Editing a nanobody against a T9SS C-terminal domain protein

The target is a T9SS C-terminal target domain-containing protein from Puia dinghuensis, possibly just one domain of it.

Target sequence: MVTVYPNPFYNTISVSAAETFTHLILTSEQGVALWAKEYPGGITNTQIPVSGLPQGLYYLTIDGVTFKLLKN

Starting nanobody: EVQLQASGGGFVQPGGSLRLSCAASGATSDAYISGWFRQAPGKEREFVSAILTLGGVRHYYADSVKGRFTISRDNSKNTVYLQMNSLRAEDTATYYCAWGPGILPGSESGYWGQGTQVTVSS

Folding the sequences together gives this model.
């Protein structure tokens, strides 16, 4: 189970999972890649710094699973 | 520490072409996104183009430049390029390159270079 929080987010998106994940891609509402990270060997927790993003909708894809997030 | 050197700007007439280069030095193993932004006087910095190299290669363009600009990246030289064709007066701006896990304004994970001026005027 992967938890992405908070939603809405402000300065940081936190990711916590019961199993390891290796690939994160954050995209804009229009699909443009904004941030991408690989963790070889996998991790279960990370934080994404996003403090300067404009308000609006964003998508975070974690190992091919996409989460819709709102920036306030 | 990553240092970025952007070059290739200049003066060109409408309809002309320029090629921008941005060479990165230092460690870049986690810089899966690289790209270009521009800022005209009195305007906010805006996205132009980006290339994602995680899990394959994907190219992104702002609608205003799609079909006219082409981004490419040479990993052996740690250099990203922007080929700008069919230039218009509204393309006049300082162009900034960026490398990192994130490159858009509000992403704290990116490295940013000095700008190179592009001026399109008849």
């Amino acid at each position: 189970m992967v938890t992405v929080y908070p939603n809405p987010f402000y300065n940081t998106i936190s990711v916590s999972a019961a199993e390891t994940f290796t690939h994160l891609i954050l995209t804009s509402e229009q699909g443009v890649a904004l941030w991408a990270k690989e963790y070889p060997g996998g991790i279960t927790n990370t934080q994404i710094p996003v403090s300067g993003l404009p308000q609006g909708l964003y998508y975070l894809t974690i190992d091919g699973v996409t989460f819709k997030l709102l920036k306030n | 520490e990553v240092q970025l050197q952007a070059s290739g700007g200049g003066f060109v007439q409408p309809g002309g072409s320029l090629r921008l280069s941005c060479a990165a030095s230092g460690a870049t193993s986690d810089a899966y996104i690289s790209g270009w932004f521009r800022q005209a006087p009195g305007k906010e910095r805006e996205f132009v183009s980006a290339i994602l190299t995680l899990g394959g290669v994907r190219h992104y363009y702002a609608d205003s430049v799609k079909g006219r600009f082409t981004i490419s990246r040479d990993n052996s030289k740690n250099t990203v390029y922007l080929q700008m064709n069919s230039l218009r007066a509204e393309d006049t701006a300082t162009y900034y390159c960026a490398w990192g896990p994130g490159i858009l304004p509000g992403s704290e994970s990116g490295y940013w270079g000095q700008g190179t001026q592009v001026t399109v005027s008849s």

The site covers the target's strand residues H23 to I25 and L34 to E38, the loop from G31 to A33, and the stretch from P49 to L53. Numbering runs sequentially along each chain and does not follow an antibody scheme. All structures and binding effects here are computed rather than measured, so they may be mistaken. Each candidate is made from, and compared with, the best design so far, which I call the parent.

The first candidate carries L104Y in CDR3, and predicted binding is much stronger. The starting nanobody cannot be placed on the target with confidence, whereas the new tyrosine rests against target L34, G52 and L53 and hydrogen-bonds to the backbone of S51. This spot probably suits a large ring that can cover the leucines while offering a hydrogen bond donor. L104Y is carried forward.

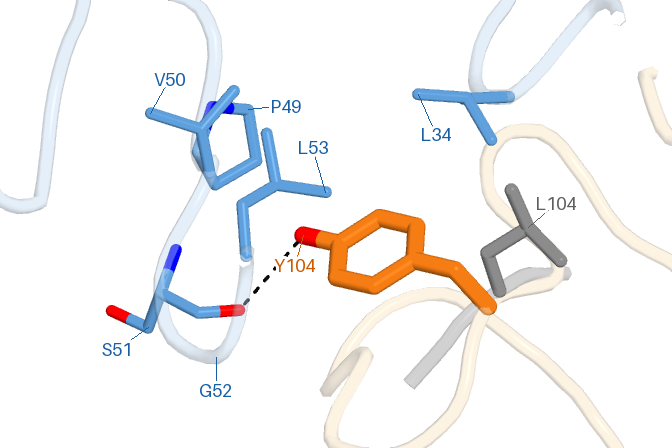
L104Y is shown with the old side chain in gray, the new one in orange, and target L34 and P49 to L53 in blue. Here and below, any dashes link polar atoms that lie close in one sampled model; the text goes by what most predictions agree on, which may be fewer bonds.

I33T/G106L/S109T is computed to be strongly unfavorable. In the parent, I33 of CDR1 lies along target A33 to A36, while in CDR3 G106 grazes target S51 and G52 and S109 grazes W35. The candidate has no reliable placement. A smaller, more polar residue at 33 could weaken the hydrophobic packing, but the three edits cannot be separated.

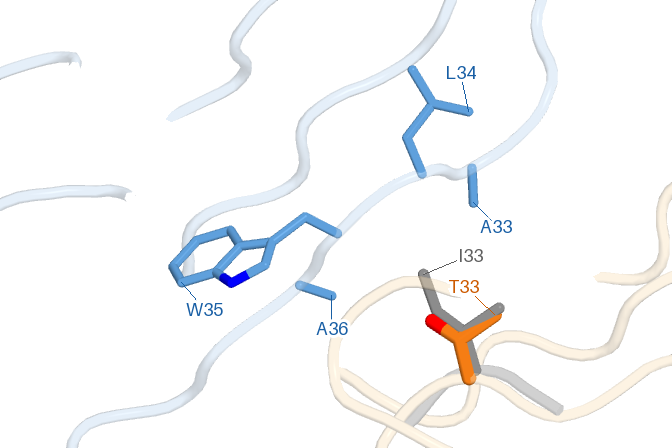
The I33T edit is shown beside target A33, L34, W35 and A36.

With Y104V, predicted binding is much weaker. Valine still meets target L34, G52 and L53, but the hydrogen bond to the S51 backbone is gone. Hydrophobic contact alone seems insufficient here, which fits the starting leucine too.

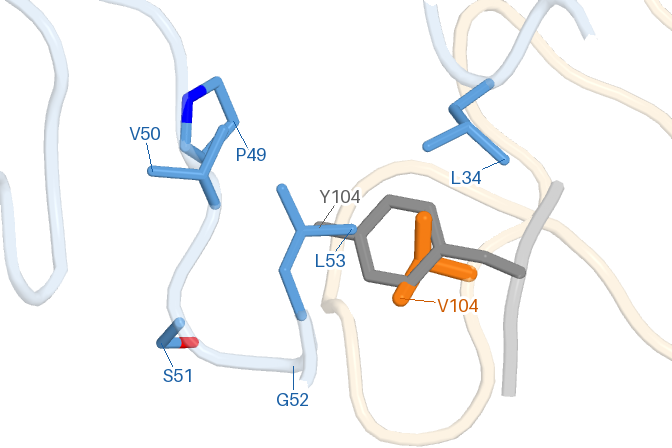
Y104V is shown with target L34 and P49 to L53.

P101W, in CDR3, is computed to be unfavorable. The main-chain hydrogen bond with target A36 survives, but the side chain trades proline's contact with target W35 for one with K37. Binder S109 gains a hydrogen bond to W35, which apparently does not make up for the lost packing.

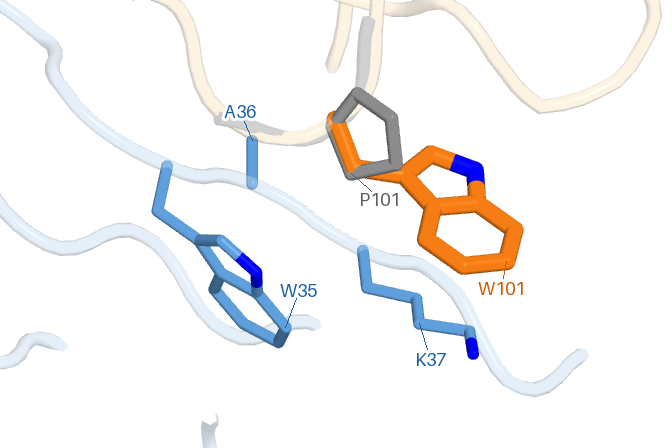
P101W is shown near target W35, A36 and K37.

The CDR2 edit L52F makes predicted binding much weaker. Leucine sits against target I25 and A33, and phenylalanine keeps both and adds A36. However, binder I33 and L54 lose their own contacts with A36, and framework F47 loses target V32. The larger ring may be crowding its neighbors out of position.

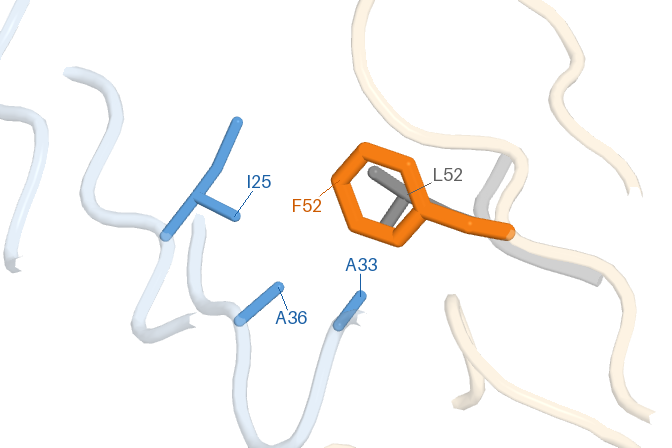
L52F is shown with target I25, A33 and A36.

For Y32L/Y104L/G106Y, the computed effect is strongly unfavorable. No dependable binding mode remains. The edits remove the CDR1 tyrosine that lies against target A36 to E38 and hydrogen-bonds to E38, take away the tyrosine that bonds to target S51, and put a large ring in place of a glycine. Returning to L104 is a plausible cause, given the starting design, though the other edits may contribute.

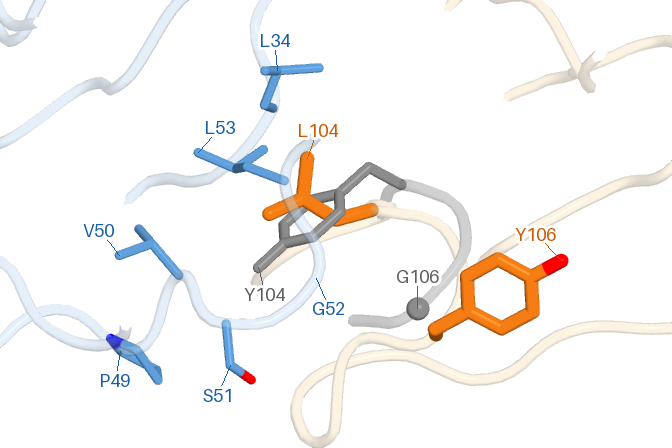
Y104L and G106Y are shown with target L34 and P49 to L53.

I103F/Y104W/G106H leaves predicted binding about the same. F103 keeps the main-chain hydrogen bond with target L34 and adds packing there. W104 touches target L34, W35, V50 and L53 and still bonds to the S51 backbone. H106 only brushes S51, and binder Y60 loses target G31. Tryptophan, another aromatic donor, seems able to stand in for tyrosine, at least in this combination. The parent stays.

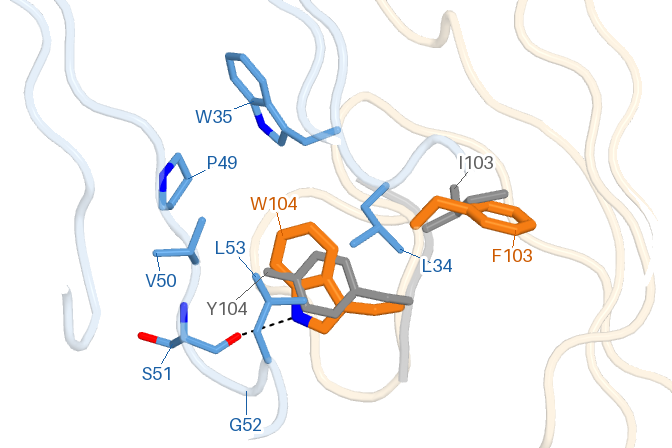
Y104W and I103F are shown with target L34, W35 and P49 to L53.

Predicted binding is weaker with G106M. Glycine's faint contact with target S51 and G52 becomes firmer packing against G52, and binder D30 gains a salt bridge to target K37. These contacts do not explain the loss, though the loop may need glycine's flexibility.

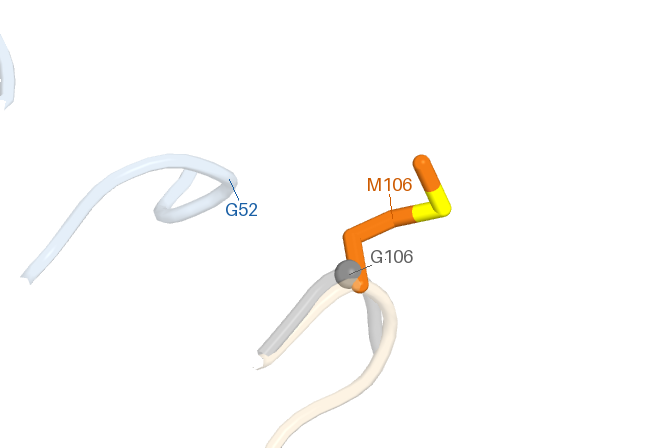
G106M is shown next to target G52.

G102F, also in CDR3, is computed to be very unfavorable. Glycine only skims target L34 and W35, while phenylalanine presses against L34, W35, V50 and L53. Binder Y104 picks up target P54 but loses both L34 and its hydrogen bond to S51. The two rings likely compete for the same patch.

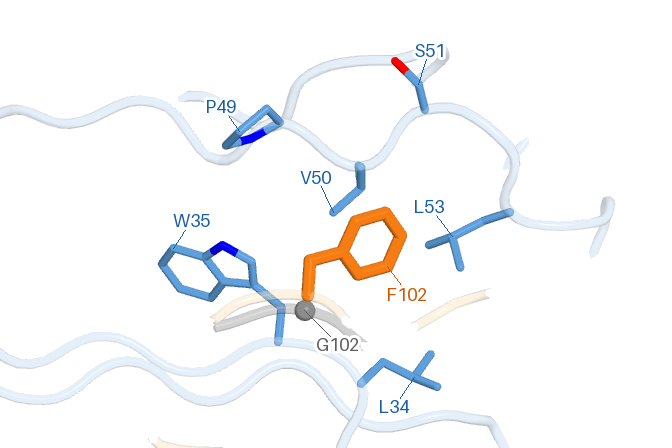
G102F is shown with target L34, W35, P49, V50, S51 and L53.

Y104E gives far weaker predicted binding. Tyrosine's packing and hydrogen bond give way to a complex with no trustworthy arrangement. Charged glutamate is presumably a poor partner for the target's leucines, and its side chain cannot donate a hydrogen bond to a backbone carbonyl.

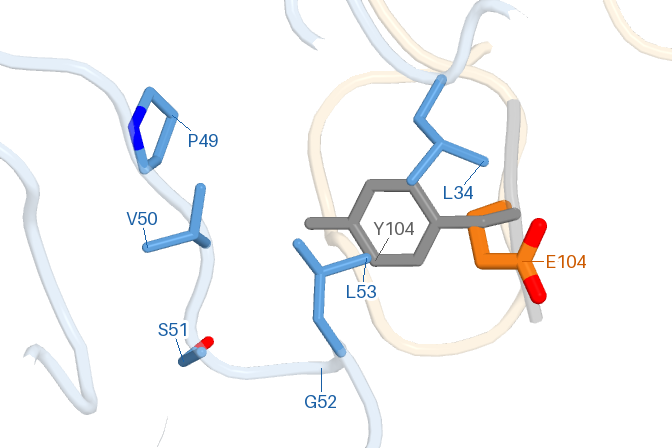
Y104E is shown with target L34 and P49 to L53.

Y32R is computed to be favorable. Tyrosine's packing along target A36 to E38 and its hydrogen bond to E38 are replaced by a salt bridge with E38, while binder Y60 loses target G31. In this particular parent, the charge pairing may outweigh the lost contacts. The new parent carries Y32R/L104Y.

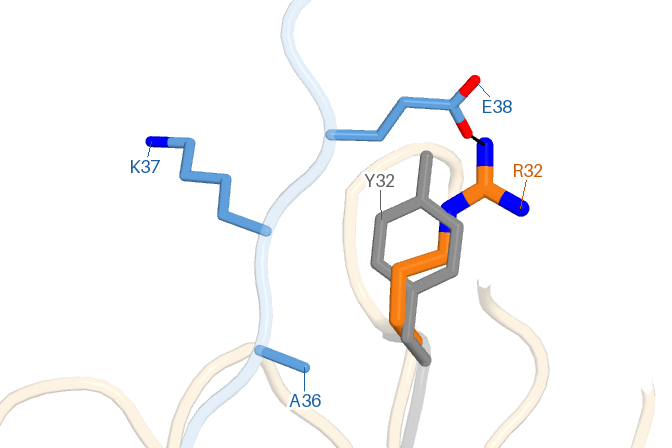
Y32R is shown beside target A36, K37 and E38.

With R32K/I33L/G55L, predicted binding is stronger. K32 keeps the salt bridge with target E38 and also lies against it, and L33 covers target A33 to A36 as isoleucine does. In CDR2, L55 settles onto target H23, which glycine hardly reaches. Binder E108 loses its contact with target S51. The added packing at H23 could help, but no single edit can be credited. All three are carried forward.

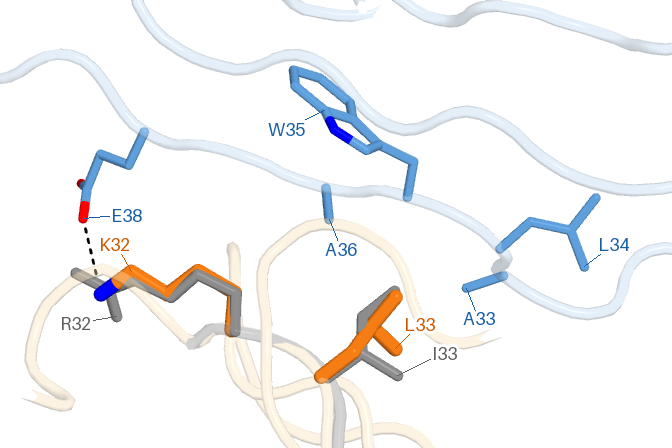
I33L and R32K are shown with target A33 to A36 and E38.

Going back with K32R is computed to be roughly neutral. Arginine loses lysine's packing against target E38 but preserves the salt bridge. This suggests that the preceding gain owes more to the edits at 33 and 55, singly or together. The parent keeps lysine.

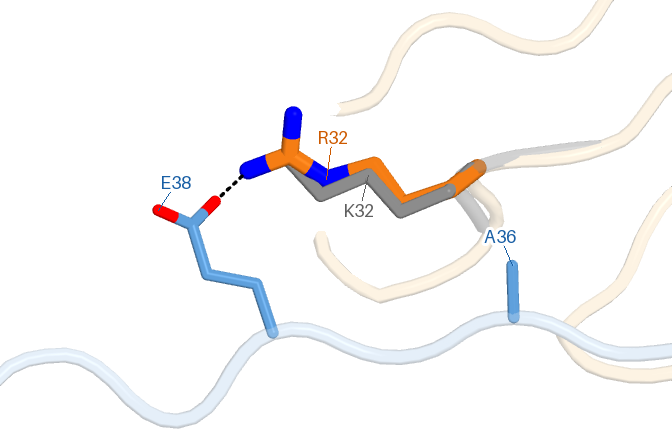
K32R is shown with target A36 and E38.

P101E makes little difference to predicted binding. Glutamate retains the contact with target W35 and the main-chain bond with A36, and adds packing and a salt bridge at K37. The cost of pulling the charges out of water may cancel that addition. Unlike tryptophan, glutamate keeps hold of W35, which may be why it is tolerated. The edit is not kept.

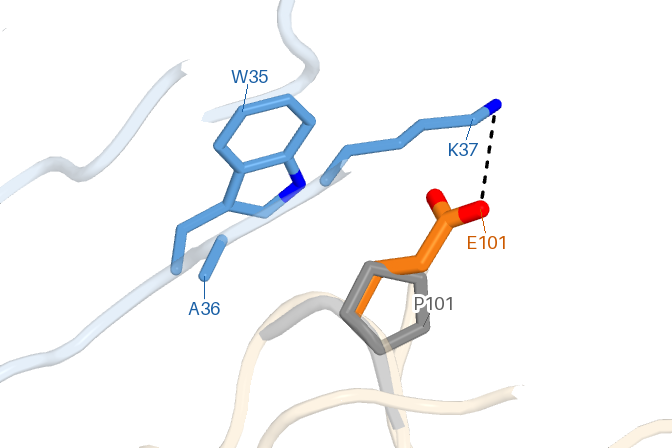
P101E is shown near target W35, A36 and K37.

Predicted binding is essentially unchanged by K32Y. Tyrosine still lies against target E38, with a hydrogen bond replacing the salt bridge, and binder L33 loses target A36. Since arginine outperforms tyrosine in the earlier parent, the value of a positive charge here seems to depend on the surrounding residues. Lysine stays.

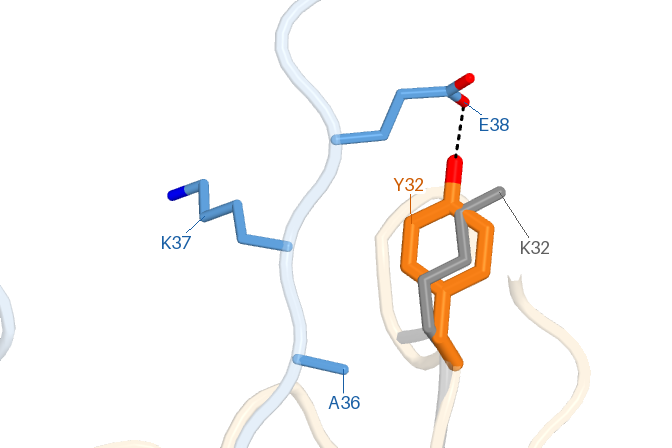
K32Y is shown beside target A36, K37 and E38.

S34T, in CDR1, is computed to be about neutral. Neither serine nor threonine makes a lasting contact with the target, so the extra methyl group probably has little to act on. The parent is retained.

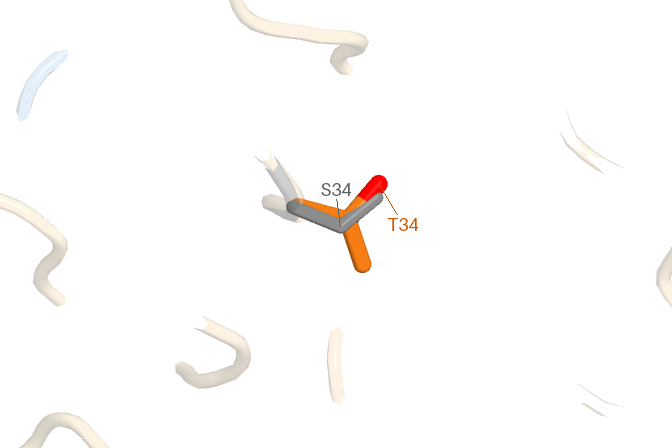
S34T is shown with no target residue close enough to be drawn.

The best design overall is Y32K/I33L/G55L/L104Y. Its interface is modelled with confidence, and its predicted binding is much stronger than that of the start.

Final nanobody: EVQLQASGGGFVQPGGSLRLSCAASGATSDAKLSGWFRQAPGKEREFVSAILTLLGVRHYYADSVKGRFTISRDNSKNTVYLQMNSLRAEDTATYYCAWGPGIYPGSESGYWGQGTQVTVSS

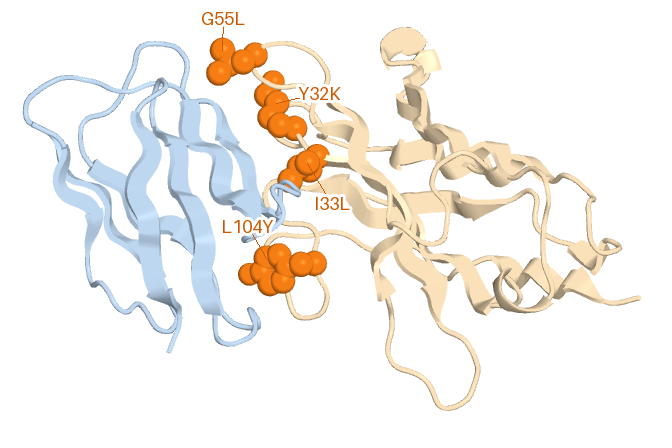
The final complex is shown with the target in pale blue, the binder in pale orange, and side chains that differ from the start as orange spheres.

Against this target, the predictions most clearly favor an aromatic hydrogen bond donor at binder position 104, covering target L34 and L53 and reaching the S51 backbone. Tyrosine has the best support, with tryptophan a possible substitute. Binder positions 101 and 103 hold the target strand through main-chain bonds to A36 and L34, and the side chain at 101 does best when it stays against target W35.

Around that core, the predictions favor an aliphatic residue at binder position 33 and a partner for target E38 at 32, where lysine, arginine and tyrosine are comparable in the final design. The CDR2 leucines at 52, 54 and 55 together cover target H23 and I25, while framework F47 and Y60 meet the target loop around V32.

The predictions argue against aliphatic or acidic residues at binder position 104, phenylalanine at 52 or 102, tryptophan at 101 and methionine at 106. A larger side chain can gain contacts while costing its neighbors theirs, so judge each edit by what happens across the whole interface.